Student: How does a nanobody grip a site where acidic side chains are scattered among greasy ones? The target is a YlxR domain-containing protein.

Target: MKKKKKVPERKCVITNEMKPKKDLIRIVRNKEGEVFVDETGKKNGRGAYLSKDKSVIEQARKTGILNKTLNAEISPTIYDELEALVEGD

Starting nanobody: DVQLVESGGGLVQPGGSLRLSCAASGRTFSKRAFGWFRQAPGKEREFVVAIRWNGSTYDAVSLEGRFTISRDNAKNTVYLQINSLRPEDTAVYYCASGFIFADPPLDREIYWSYWGQGTLVTVSS

In silico complex, binder last:
């Protein structure tokens, strides 16, 4: 039998669902404590993942789950950037 | 994904001028910030200039205004005008793109998501 193709998956911290990385947006905290949106998934640091879904991003803003997950203060502009990425079509 | 392709590099004489282009793919061009960085032989890559989605610009102070960035949203293209070229401007010039809505120091590479392959500018001595 052919071996199944593996697609890297990560857990969305809002939904707790595992999804392929291409369906998620990574938010990263680097060693200096700075937080930014990581469009490519290649930035160094501690990461958290959110589904590419406006309602998920709104829930993350409301609950502060990223503050907890990344042990950092999350600038409101991070959420604006996340919304632009999802709505960028 | 965004793809960035720089062009316009070449050999120029000191005191001359050169215009570089960065063609960007994707549907989010008008929402993105773009920046130019350069890397001289044996040196680390350094910030040159950036332009935000709203057209505002941020320059490296040490370059004394010789570098001007502009954008053409209709053509999905960013430009770098380099004037009064000096031998120390010899470098590979890179275009970069990101979603940068805050007003952070744009000279940090960490804020930039996508990078082109670079175009070489050589200023003869």
């Amino acid at each position: 039998m052919k071996k199944k193709k593996k697609v890297p998956e990560r857990k969305c911290v809002i939904t707790n669902e595992m999804k392929p990385k291409k369906d998620l947006i990574r938010i990263v905290r680097n060693k200096e404590g700075e937080v930014f949106v990581d469009e490519t998934g290649k930035k160094n640091g501690r990461g958290a993942y959110l589904s590419k879904d406006k309602s998920v991003i709104e829930q993350a803003r409301k609950t502060g789950i990223l503050n907890k997950t990344l042990n950092a203060e999350i600038s409101p502009t991070i959420y604006d950037e996340l919304e632009a990425l999802v709505e960028g079509d | 994904d965004v793809q960035l392709v720089e062009s316009g590099g070449g050999l120029v004489q000191p005191g001359g001028s050169l215009r570089l282009s960065c063609a960007a793919s994707g549907r989010t061009f008008s929402k993105r910030a773009f920046g130019w960085f350069r890397q001289a032989p044996g040196k680390e890559r350094e910030f040159v200039v950036a332009i935000r989605w709203n057209g505002s610009t941020y320059d490296a102070v040490s370059l004394e205004g010789r570098f001007t960035i502009s954008r053409d949203n209709a053509k999905n293209t960013v430009y770098l005008q380099i004037n009064s070229l000096r031998p120390e401007d010899t470098a590979v010039y890179y275009c970069a793109s990101g979603f940068i809505f805050a007003d952070p120091p744009l000279d940090r590479e960490i804020y930039w998501s996508y990078w082109g392959q670079g175009t070489l500018v050589t200023v003869s001595s």

Tutor: It has to cover the hydrophobic patches without stranding the charges. Every structure and outcome here is computed, not measured. Numbering is sequential along each chain, not by an antibody scheme.

Student: The binder's Y114, in CDR3, rests against the target's E39 and T40. Does Y114T bind worse than the starting design, our incumbent?

Tutor: Yes, it is predicted to bind far worse. No reliable pose emerges; threonine is probably too small to replace the ring.

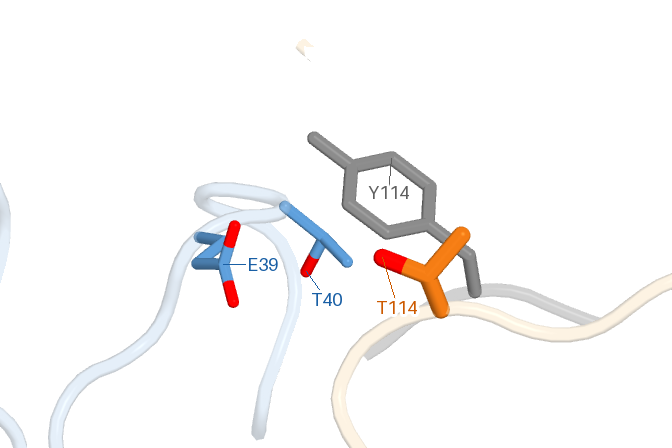
Y114T beside target E39 and T40, with the old side chain gray, the new one orange and target residues blue. Dashes in these pictures mark polar contacts in a single prediction; only those that persist from model to model count as bonds in the text.

Student: Evaluate Y114K, at the same spot: better, worse or equivalent?

Tutor: A far worse binder, by prediction, with no dependable pose. A positive charge near E39 apparently cannot replace aromatic packing.

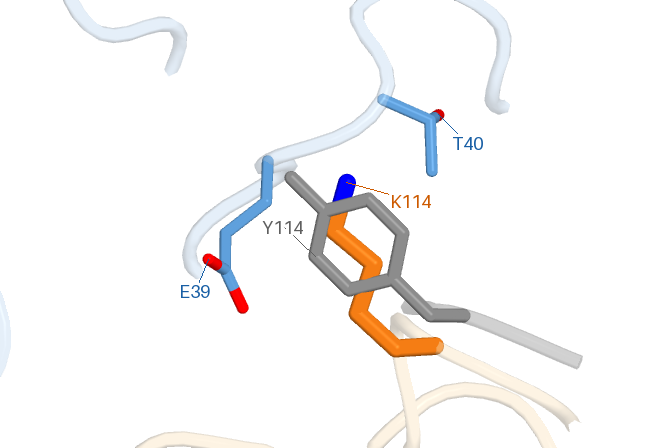
Y114K near target E39 and T40.

Student: The binder's R32, in CDR1, forms a salt bridge with target E39, and its I110, in CDR3, leans on target F36. Is R32L with I110G likely stickier?

Tutor: No, it is predicted to be far less sticky, and its placement is uncertain. Losing the charge or the packing could be responsible.

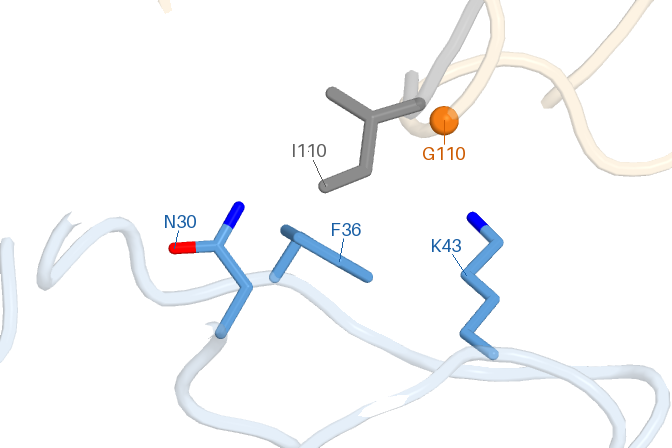
I110G with target N30, F36 and K43.

Student: How does Y114V, replacing the ring over E39 and T40, affect binding strength?

Tutor: Predicted strength decreases. Valine only grazes E39. The binder's S30 and K31 gain contacts with target D89 and A84, but its A102 leaves target T77 and its W112 loses a backbone hydrogen bond to target K43. A small hydrophobe seems unable to seat the loop as tyrosine does.

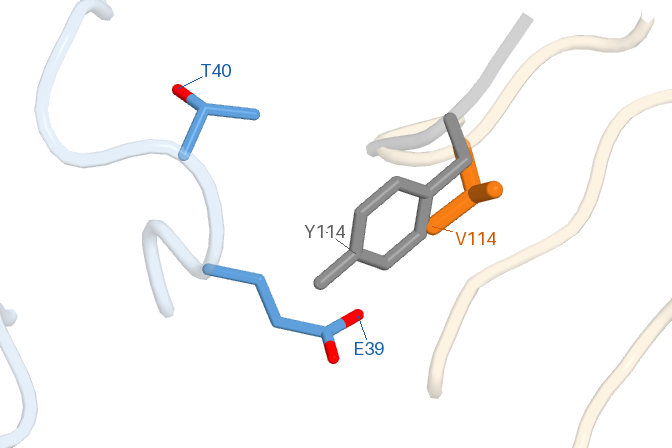
Y114V near target E39 and T40.

Student: I110L, against target F36, would impair recognition. True?

Tutor: Not true; predicted recognition stays about steady. Leucine keeps the F36 contact, as its similar size suggests, and its backbone hydrogen-bonds to target K43. The incumbent stays.

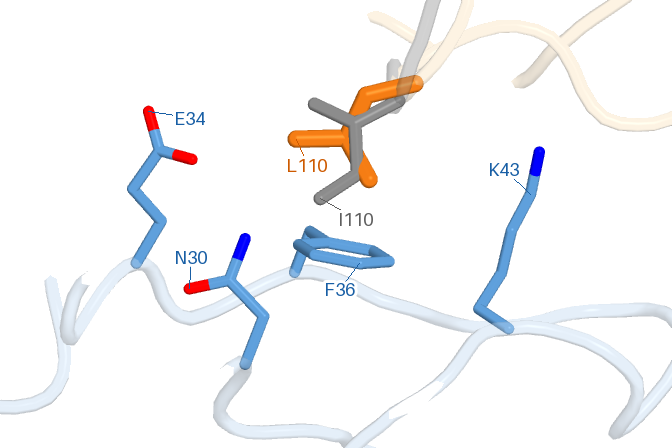
I110L with target N30, E34, F36 and K43.

Student: The binder's R108, in CDR3, pairs with target E34. Does R108V, plus Y114D over E39 and T40, bind worse?

Tutor: Yes, far worse in the model, without a trustworthy pose. One swap removes a salt bridge and the other puts an acid beside E39; either could hurt.

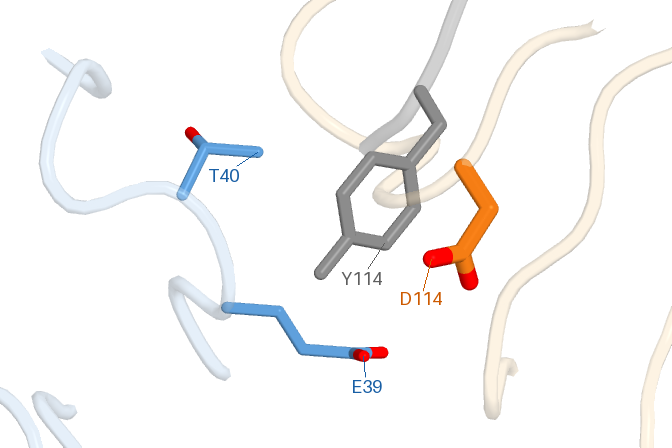
Y114D near target E39 and T40.

Student: The binder's K31, in CDR1, brushes target A84, E87 and G88, while its F99, in CDR3, lies against E39, A84 and L85. How do you rate K31H with F99W?

Tutor: A worse predicted binder. Tryptophan keeps those neighbours and adds hydrogen bonds with E39 and E81, and the binder's Y111 reaches F36. But histidine makes no lasting contact, and Y114 leaves E39. Extra contacts need not mean a better fit.

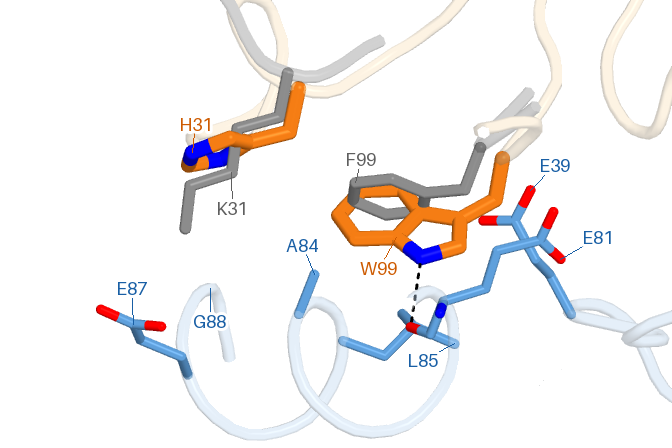
F99W and K31H with target E39, E81, A84, L85, E87 and G88.

Student: Is I110L, at F36, together with Y114A, at E39 and T40, likely stickier?

Tutor: No, far less sticky is the prediction, with no settled pose. Since I110L alone is neutral, the missing tyrosine is the likely cause.

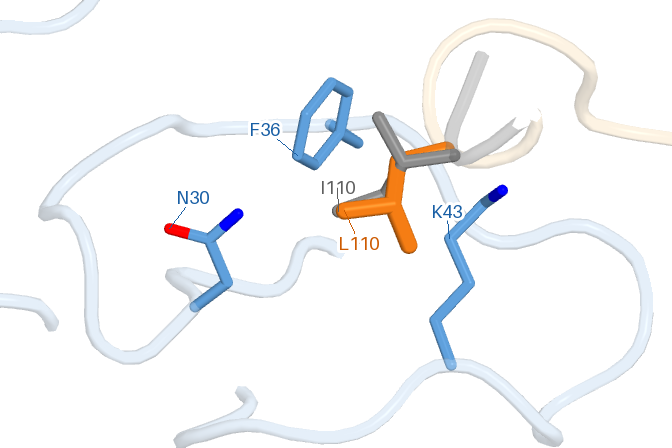
I110L beside target N30, F36 and K43.

Student: In CDR1, R27 skims target G88 and D89, and K31 skims A84, E87 and G88. What does R27L with K31I do?

Tutor: Computed binding strength decreases, and the pose is uncertain. Shedding two positive charges beside the target's acidic tail may cost attraction.

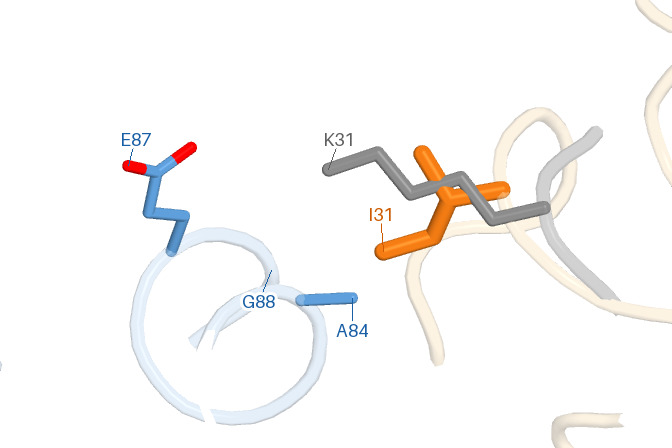
K31I near target A84, E87 and G88.

Student: R32S replaces the arginine paired with E39, and A102S alters the CDR3 alanine touching T77. Would they impair recognition?

Tutor: Yes, predicted recognition is impaired, and no convincing pose appears. The lost salt bridge is a plausible cause, but neither swap is tested alone.

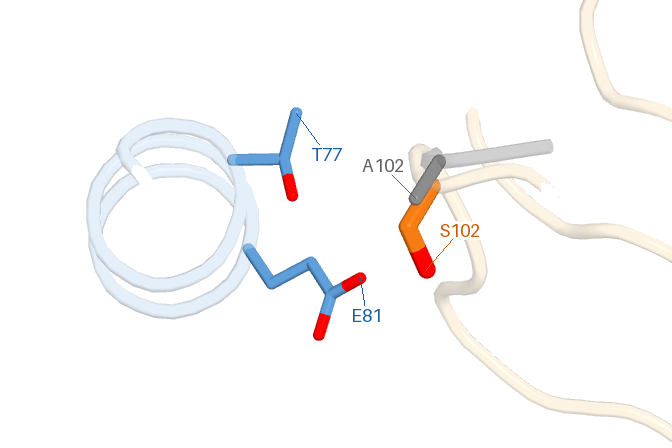
A102S near target T77 and E81.

Student: Does K31Y, near A84, E87 and G88, bind worse when combined with G98A, at a CDR3 glycine that grazes E39?

Tutor: Yes, it is predicted to bind worse. Tyrosine finds no stable partner and alanine still only grazes E39, though the backbone of the binder's F99 gains a hydrogen bond to it. Losing the lysine may matter, but the swaps cannot be separated.

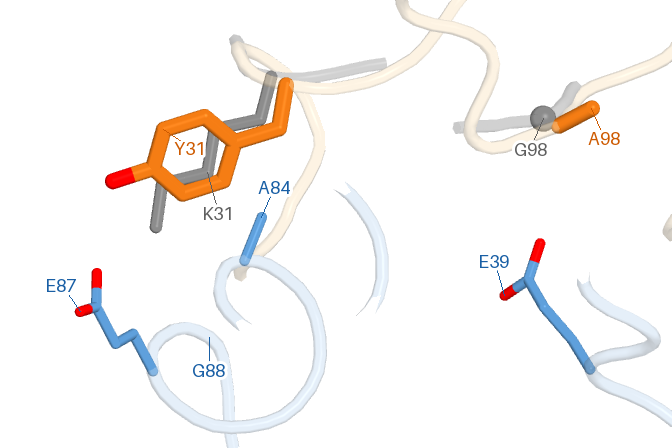
K31Y and G98A with target E39, A84, E87 and G88.

Student: In CDR3, P104 has no lasting target contact and Y111 just reaches E34. Evaluate P104L with Y111F.

Tutor: A better predicted binder, and the new incumbent, carrying both swaps. F111 settles against target E34 and F36, while L104 brushes V35 and F36. The binder's K31 now rests on A84, though A102 leaves T77 and Y114 leaves E39. Better hydrophobic cover of F36 may explain the gain, but neither swap can claim it alone.

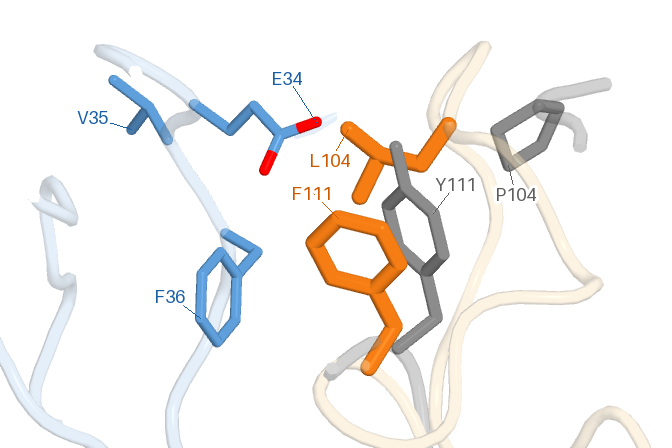
Y111F and P104L with target E34, V35 and F36.

Student: In this incumbent, K31 touches A84 and forms a salt bridge with E87. Is K31I likely stickier?

Tutor: No, it is expected to be less sticky. Isoleucine keeps A84 but loses the salt bridge, suggesting that charge matters here. That fits the histidine and tyrosine mutants too.

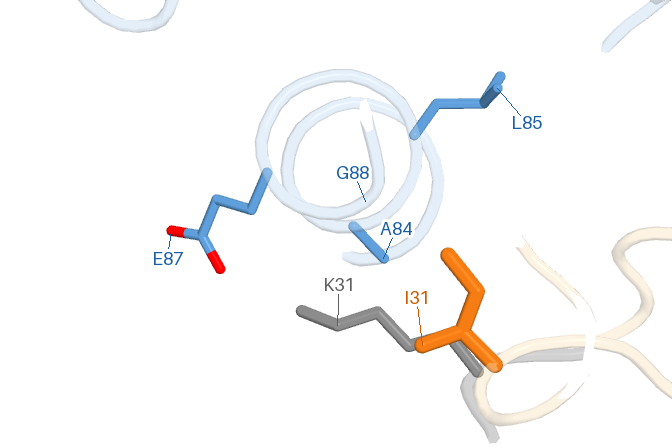
K31I with target A84, L85, E87 and G88.

Student: The binder's F101, in CDR3, lies against the target's helical D80 and E81, with a backbone hydrogen bond to E81. What is the impact of F101Y?

Tutor: Predicted strength is essentially unaffected, so the incumbent stays. The same contacts persist, and the hydroxyl seems to add nothing.

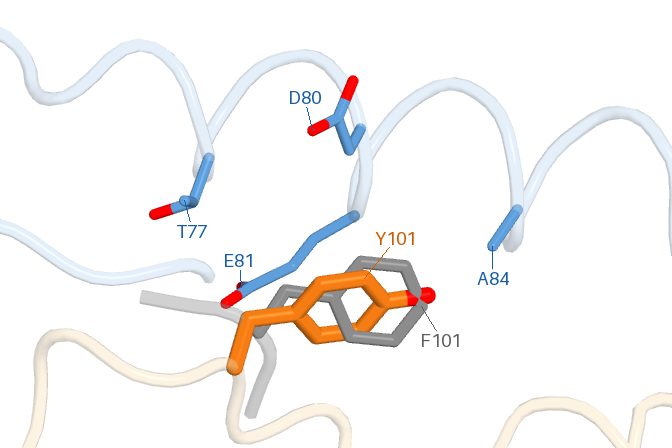
F101Y with target T77, D80, E81 and A84.

Student: R108I, at the arginine paired with target E34, would impair recognition. True?

Tutor: True, severely, in the prediction, which yields no reliable pose. This single swap suggests that the salt bridge is an anchor, consistent with the R108V mutant.

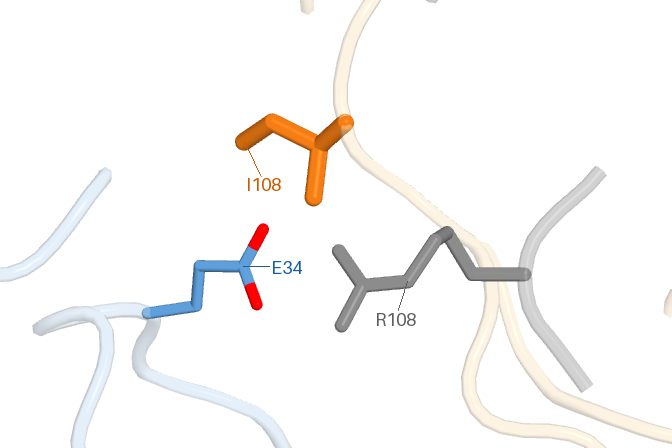
R108I near target E34, with the mutant laid onto the earlier design's pose.

Student: The binder's S113, in CDR3, nestles against E39 and hydrogen-bonds to it. Does S113V bind worse?

Tutor: Yes, far worse by prediction, with its placement unresolved. Valine probably crowds the carboxylate while offering no hydroxyl.

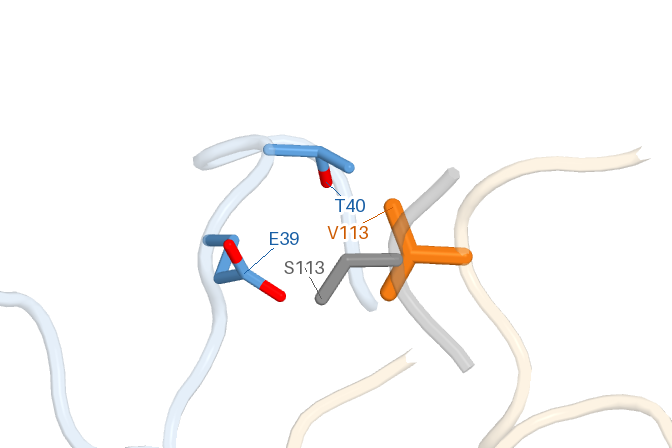
S113V near target E39 and T40.

Student: In the incumbent, I110 holds target K43 through a backbone hydrogen bond. Is I110E better, worse or equivalent?

Tutor: A better predicted binder, and it becomes the incumbent. Glutamate keeps that bond, hydrogen-bonds to target N30 and packs against N30 and F36, while the binder's Y114 regains E39. The new polar bond, which isoleucine and leucine side chains cannot make, apparently outweighs repulsion from nearby target E32 and E34.

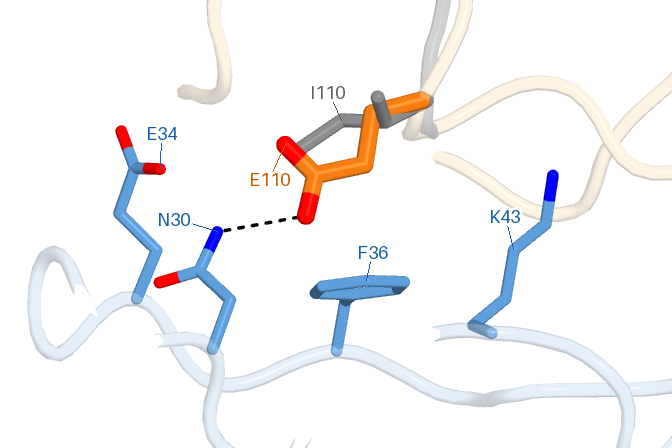
I110E with target N30, E34, F36 and K43.

Student: The binder's T28, in CDR1, touches target G88 and makes a backbone hydrogen bond to D89. Is T28R likely stickier?

Tutor: Yes, it is predicted to be stickier, and is carried forward. Arginine hydrogen-bonds to the backbones of target L85, V86 and E87, lies along V86 and D89, and keeps the D89 bond. The binder's F99 also gains target V37. Arginine probably caps the helix end, where free carbonyls welcome a positive donor.

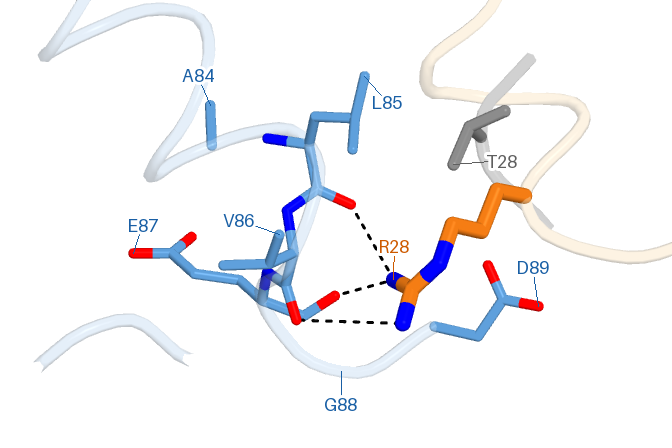
T28R with target A84, L85, V86, E87, G88 and D89.

Student: Which design is best overall?

Tutor: The one carrying T28R, P104L, I110E and Y111F. It is predicted to bind far better than the start, with a confidently modelled interface.

Final nanobody: DVQLVESGGGLVQPGGSLRLSCAASGRRFSKRAFGWFRQAPGKEREFVVAIRWNGSTYDAVSLEGRFTISRDNAKNTVYLQINSLRPEDTAVYYCASGFIFADLPLDREEFWSYWGQGTLVTVSS

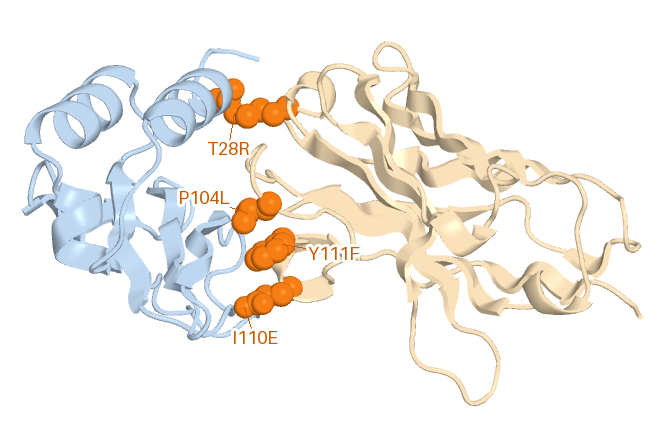
The final complex, with the target pale blue, the binder pale orange and side chains that differ from the start as orange spheres.

Student: So what does this target want from a binder?

Tutor: The predictions favor positive side chains at its acids and helix end: binder R108 for target E34, K31 for E87, R28 for the backbone carbonyls and, less directly tested, R32 for E39. Around target E39 they also favor a small hydroxyl at binder 113 and tyrosine at 114.

The greasy surface suits hydrophobes. In the final model, binder F99 covers V37 and L85, F101 sits among V35, F36, V37, I78, E81 and L82, and L104 and F111 cover F36. At binder 110, glutamate reaching target N30 is favored despite the neighbouring acids.

Avoid replacing Y114 with small or charged residues, putting valine at 113, or trading the charges at 31 and 108 for hydrophobes.